Designing a nanobody against a Solanum RNase H family protein

The target is an RNase H family protein from Solanum, possibly a single domain of it: MEVMKNFTESQDKRIGSSIEKMGDRDRSDVRGQVYSILESPVFELYTTEQRIKAAMILCKDDKKMELFLRMGEHDRQTMMWMAVHDKL

The starting nanobody, numbered sequentially along its chain: EVQLVESGGGLVQTGDSLRLSCAASGSGVFRNIAAWFRQAPGKQRELVARVDGSGRKDYADFAKVRFTISRDTAKQTVYLQMSSLRPEDTAVYYCAVLYNSQSYWGQGTQVTVSS

Backbone model:
């Protein structure tokens, strides 16, 4: 499964794109990926407070994290806006 | 499609003032977050000033006293008034907006401050 490519328990375990039925370490890796995307240049216009708010909203829901990681950049910007404005 | 065009940059001397302008195509563009960023050669792009939809303004520490962001939504323009310019302010200045949940950036205007 393609989702499983981003999921690893090895020391190189920075991987995970599906978080359904995953262990705590794998969820931590996926949350790290979500936060890395929120720190990317496309989100520079948002404040640090807004990026943290979005990270908290996305990362407390495994389904939202999975969706966010699979989206293209245009849709991620929309999902970020929705998170910041309490529309998720 | 939002297009942003910065203007007002140029070569000035230490202590001078400049006003940068950012004009947008289309209506309603500057009703949300608008900001100025700058990038000096070899450095990462950094926030200069931001104004949100409620009119709240945020400034980088280096800009807090010397620079003022403002906008005129009727003219579809955002401004950066810069005073007491220093050589370390030399950079390409970019305006940016959040419009329809997407970020848009201008091409930048060069500001060069000589001693």
């Amino acid at each position: 499964m393609e989702v499983m490519k981003n999921f690893t328990e090895s020391q190189d375990k920075r991987i995970g794109s599906s978080i359904e039925k995953m262990g705590d370490r794998d969820r931590s890796d996926v949350r790290g990926q979500v936060y890395s995307i929120l720190e990317s240049p496309v989100f520079e216009l948002y404040t640090t407070e807004q990026r943290i708010k979005a990270a908290m909203i996305l990362c407390k829901d495994d389904k939202k994290m999975e969706l966010f990681l699979r989206m293209g950049e245009h849709d991620r910007q929309t999902m970020m806006w929705m998170a910041v404005h309490d529309k998720l | 499609e939002v297009q942003l065009v910065e203007s007002g940059g140029g070569l000035v001397q230490t202590g001078d003032s400049l006003r940068l302008s950012c004009a947008a195509s289309g209506s309603g563009v500057f009703r949300n977050i608008a900001a100025w960023f700058r990038q000096a050669p070899g450095k990462q792009r950094e926030l200069v000033a931001r104004v949100d939809g409620s009119g709240r303004k945020d400034y980088a520490d280096f800009a807090k006293v010397r620079f003022t962001i403002s906008r005129d939504t009727a003219k579809q323009t955002v401004y950066l008034q810069m005073s007491s310019l220093r050589p370390e302010d030399t950079a390409v200045y970019y305006c940016a907006v959040l419009y329809n949940s997407q970020s848009y950036w201008g091409q930048g205007t060069q500001v060069t401050v000589s001693s």

Every structure and every effect on binding described here is a computed prediction, not a measurement.

We begin with R31D, in the binder's CDR1. The predicted hold on the target is neither tighter nor looser. Neither the arginine nor the aspartate makes a steady contact with the target, which is probably why even a charge reversal matters so little. The starting design remains our baseline, the design each variant is built on and compared with.

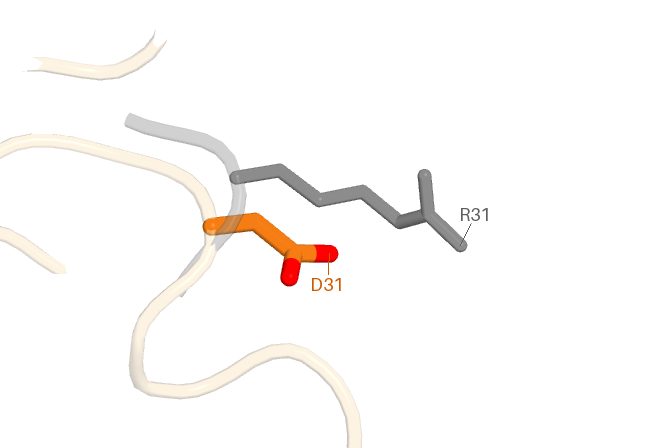
R31D, with no target residue close enough to draw; close-ups show the old side chain in gray, the new one in orange and target residues in blue. In every panel, a dashed line is a polar contact in that particular model; the text counts only contacts that most of the models share.

With L98I, in CDR3, the predicted affinity rises. The leucine rests against the target's Y46, while the isoleucine reaches both Y46 and its neighbor L45. The two side chains are the same size, but isoleucine branches closer to the backbone, and that shape seems to fit this hydrophobic stretch of target loop better. I98 joins the baseline.

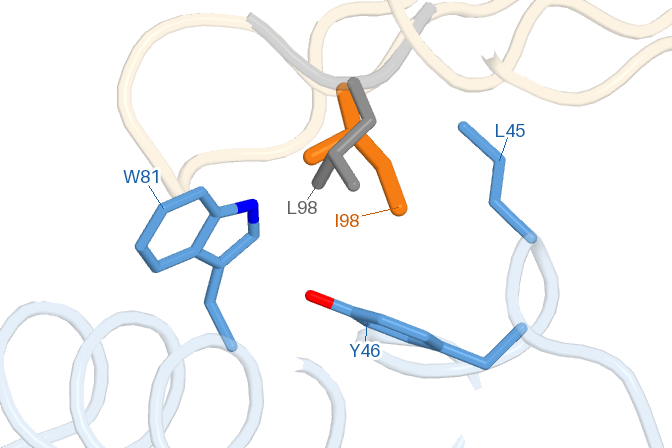
L98I beside the target's L45, Y46 and W81.

Next come A96L and S101R together, both in CDR3, and the modelled interaction is badly undermined. In the baseline, A96 lies against the target's L45, and S101 against its T78 and W81. The variant cannot be placed on the target with confidence, so we have no new contacts to read. Both mutations put a large side chain where a small one touches the target. Crowding is plausible, but we can't say which is responsible.

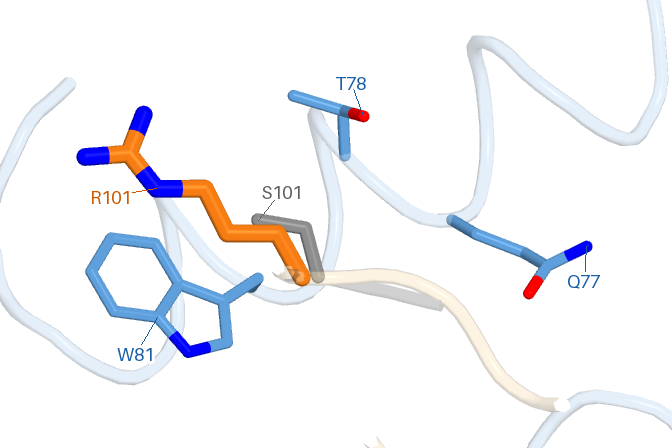
S101R with the target's Q77, T78 and W81.

Following R50D in CDR2 and S101P in CDR3, the complex shows severely impaired binding in the prediction. The binder's R50 normally donates a hydrogen bond to the backbone of the target's L45 and leans on T47. Aspartate is shorter, oppositely charged and unable to donate that bond, while proline could distort CDR3 where it meets the target's T78 and W81. No reliable binding arrangement emerges, and either mutation could be the cause.

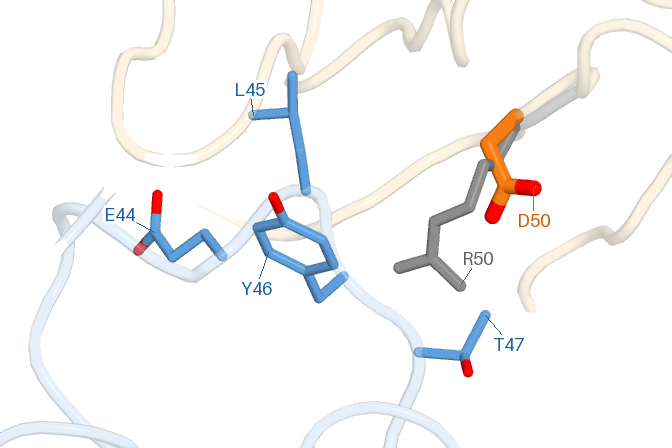
R50D, laid onto the earlier design's pose, with the target's E44, L45, Y46 and T47.

Now take Q102V, in CDR3. The computed hold on the target is looser. The glutamine lies along the target's H74 and Q77, and hydrogen-bonds to Q77, T78 and the backbone of H74. Valine keeps only the packing against H74. This polar face of a target helix appears to need a side chain with both reach and hydrogen-bonding groups, so we keep Q102.

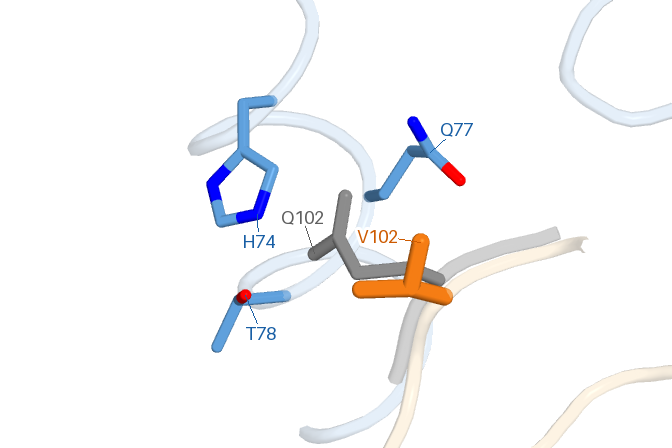
Q102V against the target's H74, Q77 and T78.

With N32L, in CDR1, the predicted affinity falls sharply. The asparagine only grazes the target's W81 and H85, and the leucine makes no lasting contact at all. You might expect leucine to suit a nearby tryptophan, but it finds no packing there. Losing such faint contacts hardly explains so large a drop; perhaps a polar residue also helps this binder loop keep its shape.

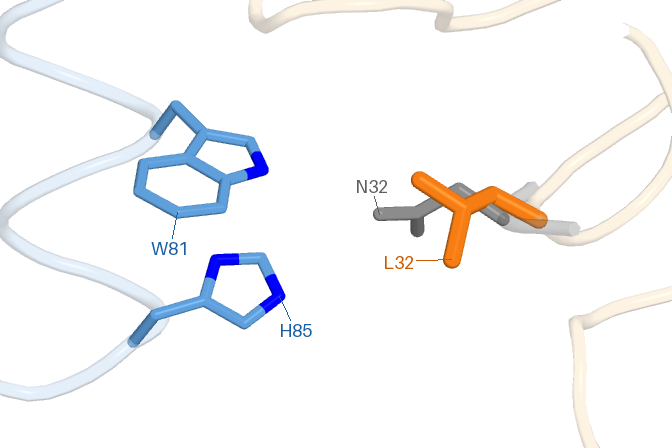
N32L near the target's W81 and H85.

When R50N is combined with S101D, the modelled interaction is heavily undermined. Once more there is no trustworthy placement of the binder. Asparagine can donate hydrogen bonds, but may be too short to replace arginine at the target's L45 backbone and T47. Aspartate, meanwhile, brings a charge to the spot beside the target's T78 and W81. We can't separate the two effects, and the baseline stands.

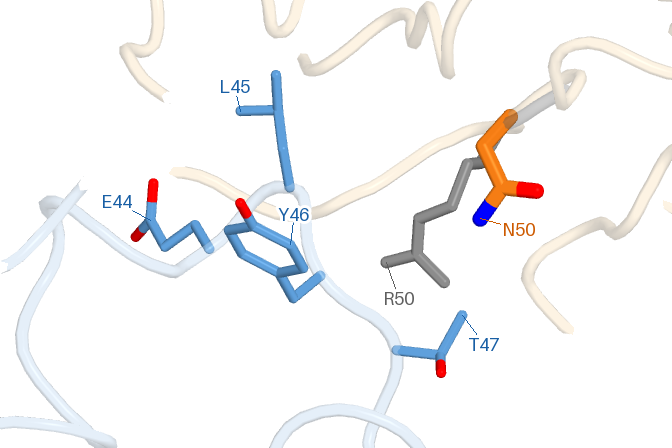
R50N, laid onto the earlier design's pose, with the target's E44, L45, Y46 and T47.

Following N32D, back in CDR1, the complex shows improved binding in the prediction. Where asparagine just brushes the target's W81 and H85, aspartate forms a hydrogen bond to W81. Tryptophan has an NH in its ring, and a carboxylate is a stronger acceptor than an amide of the same size. That would account for the gain, and it is something leucine cannot offer. We carry D32 forward.

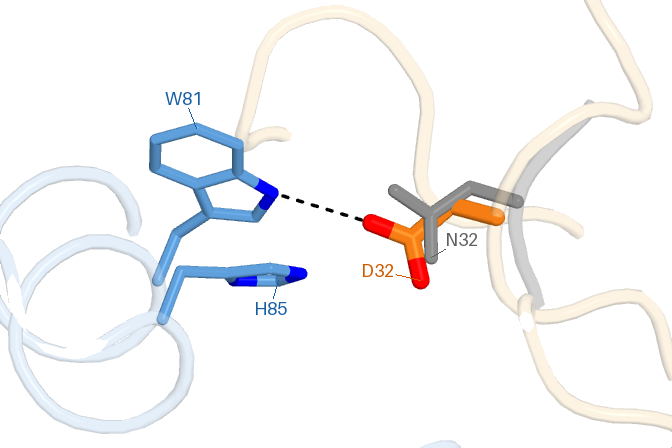
N32D near the target's W81 and H85.

The next mutation is Y99F, in CDR3. The predicted grip is about the same. Although this residue is next in sequence to the binder's I98, neither ring stays in contact with the target, so the hydroxyl seems to have no job at the interface. The baseline keeps its tyrosine.

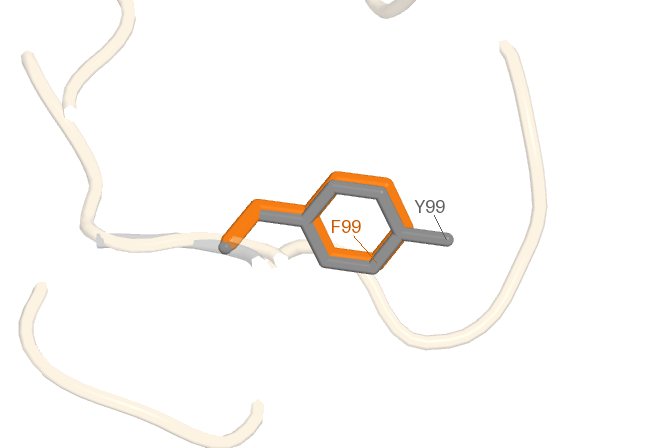
Y99F, with no target residue close enough to draw.

With R50G, the computed affinity falls steeply. Glycine loses both the hydrogen bond to the target's L45 backbone and the packing on T47, and gains nothing in return. This time the binder's position 50 changes alone, so we can say that the arginine matters in its own right. Its loss may have been enough to sink the two double mutants that replaced it, though that doesn't clear their mutations at 101.

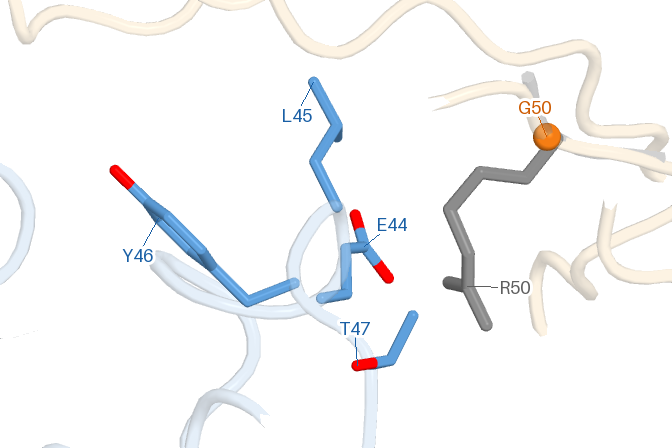
R50G with the target's E44, L45, Y46 and T47.

Through I33V in CDR1 and D52E in CDR2, the predicted interaction is reinforced. Isoleucine touches the target's L45 and Y46, and the smaller valine keeps only L45. At 52, aspartate has no steady contact, while the longer glutamate just reaches the target's Q50. Elsewhere, the binder's R50 gains a hydrogen bond to that same Q50, and its S103 gives up one to the target's Q77. Valine may make room for the arginine, or glutamate may help orient it, but neither mutation can take the credit alone. Both enter the baseline.

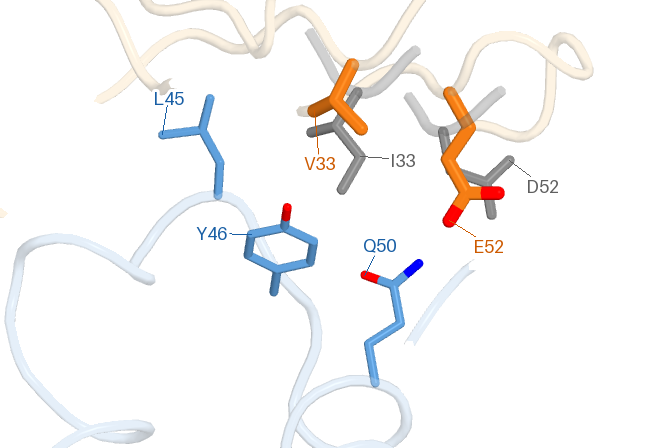
I33V and D52E with the target's L45, Y46 and Q50.

Following R50W, modelled binding is greatly impaired. By now the arginine does three things on the target: it bonds to the L45 backbone, bonds to Q50 and lies against T47. With tryptophan, the binder has no convincing position on the target. Bulk is evidently no substitute, presumably because a rigid ring cannot reproduce arginine's flexible reach and multiple hydrogen-bond donors.

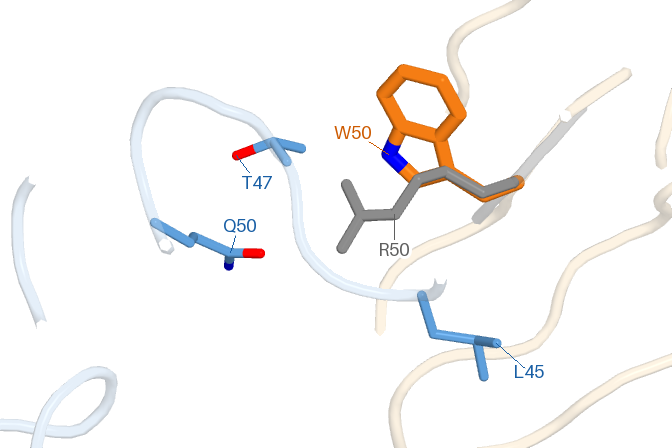
R50W, laid onto the earlier design's pose, with the target's L45, T47 and Q50.

Now consider S101A, in CDR3. The expected hold neither tightens nor loosens. In the current baseline, the serine hydrogen-bonds to the target's T78 and sits against T78 and W81. Alanine gives up the bond but keeps both packing contacts, which suggests that a small, close-fitting side chain counts for more than the hydroxyl. We stay with serine.

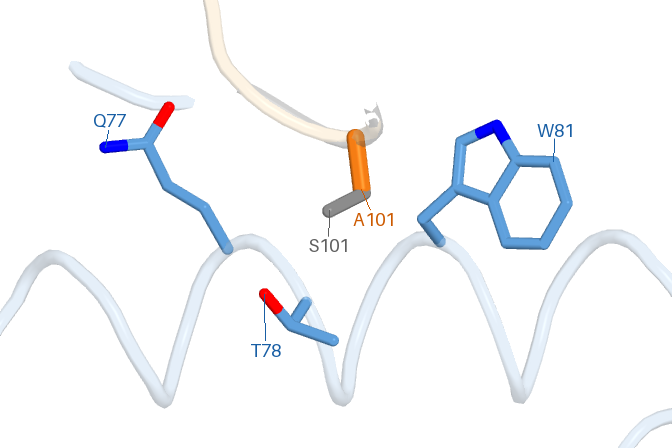
S101A against the target's Q77, T78 and W81.

With D58S, in CDR2, the predicted affinity stays roughly where it was. The aspartate makes only glancing contact with the target's T47, and the serine has no steady partner. This position looks peripheral, and the mutation is not kept.

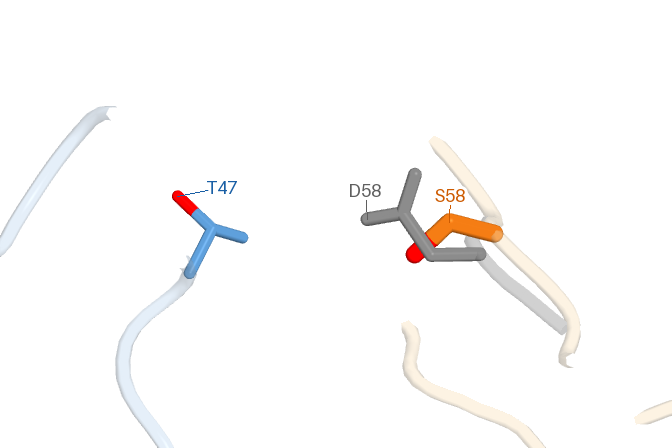
D58S near the target's T47.

Due to E52T, also in CDR2, the computed interaction is seriously undermined. Threonine loses glutamate's light touch on the target's Q50, but more changes around it. The binder's R50 loses its hydrogen bond to the target's Q50, and S101 loses its bond to T78, although S103 regains one to Q77. One reading is that the long acidic side chain holds the arginine in place, as short, neutral threonine cannot. These contacts may not explain the whole drop, since earlier baselines with aspartate here also lack the bond to Q50.

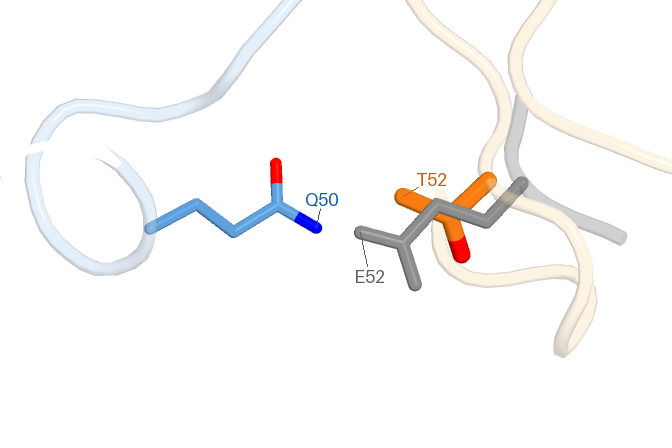
E52T near the target's Q50.

Following V33Q, in CDR1, the complex shows impaired binding in the prediction. Glutamine trades valine's packing on the target's L45 for hydrogen bonds to the L45 backbone and Q50. But those are the very partners of the binder's R50, which now loses its bond to Q50. The glutamine seems to compete with the arginine while giving up a hydrophobic contact, so its new bonds bring no net benefit. V33 stays.

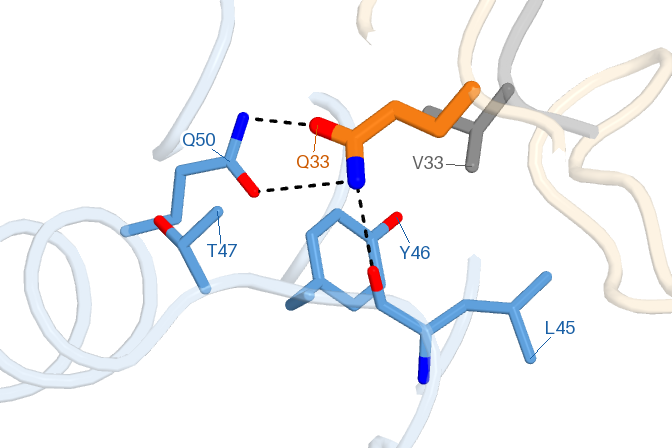
V33Q with the target's L45, Y46, T47 and Q50.

Then we have D32N in CDR1 together with S101G in CDR3. The predicted hold is looser. Asparagine reduces the hydrogen bond with the target's W81 to a faint touch. Glycine loses serine's bond and packing, and only skims the target's Y46, Q77, T78 and W81. We have already seen aspartate outperform asparagine at 32, so that reversal probably contributes, but the glycine's share is unknown. Neither mutation is kept.

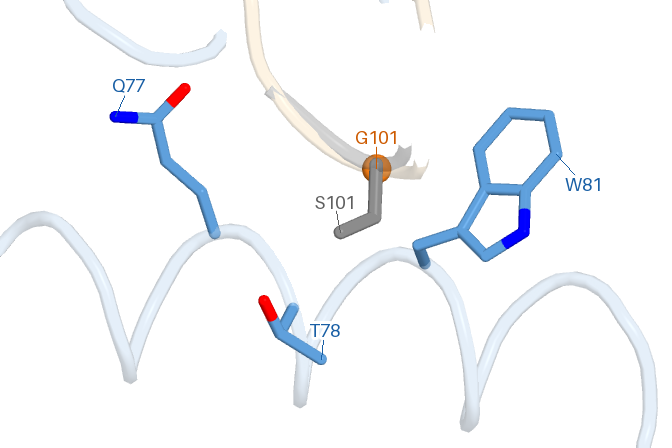
S101G with the target's Q77, T78 and W81.

The best design therefore carries N32D, I33V, D52E and L98I. It is predicted to bind far better than the starting nanobody, and its interface is modelled with confidence.

Here is its sequence: EVQLVESGGGLVQTGDSLRLSCAASGSGVFRDVAAWFRQAPGKQRELVARVEGSGRKDYADFAKVRFTISRDTAKQTVYLQMSSLRPEDTAVYYCAVIYNSQSYWGQGTQVTVSS

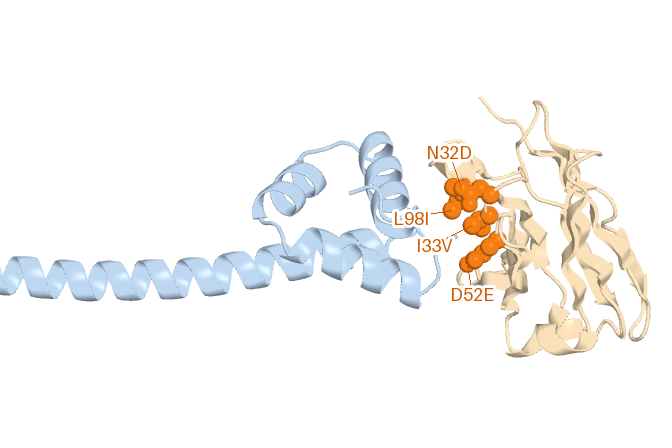
The whole final complex, with the target in pale blue, the binder in pale orange and the side chains that differ from the start as orange spheres.

So what does this target want from a binder? Around its L45 and Y46, the predictions favor compact hydrophobic side chains: the binder's V33, A96 and especially the branched I98. The framework residues F37 and W105 cover the target's E44 and L45, and the binder's R45 forms a salt bridge with E44, though none of these three is varied here. Beside that patch, the predictions favor arginine at binder position 50, reaching the target's L45 backbone, T47 and Q50, with glutamate at 52 as its likely support.

On the target's helices, they favor an acceptor for W81, supplied by the binder's D32, a small serine or alanine at 101 against T78 and W81, and glutamine at 102 for H74, Q77 and T78. The binder's S103 adds hydrogen bonds to the target's Q77 and the backbone of V42. Binder positions 31, 58 and 99 tolerate the substitutions tried.

The predictions argue against replacing the binder's R50, putting hydrophobic residues at 32 or 102, shortening 52 to threonine, or adding a polar competitor at 33. Bulk at 96, and arginine, aspartate, proline or glycine at 101, are also suspect, but we have seen those only in pairs of mutations.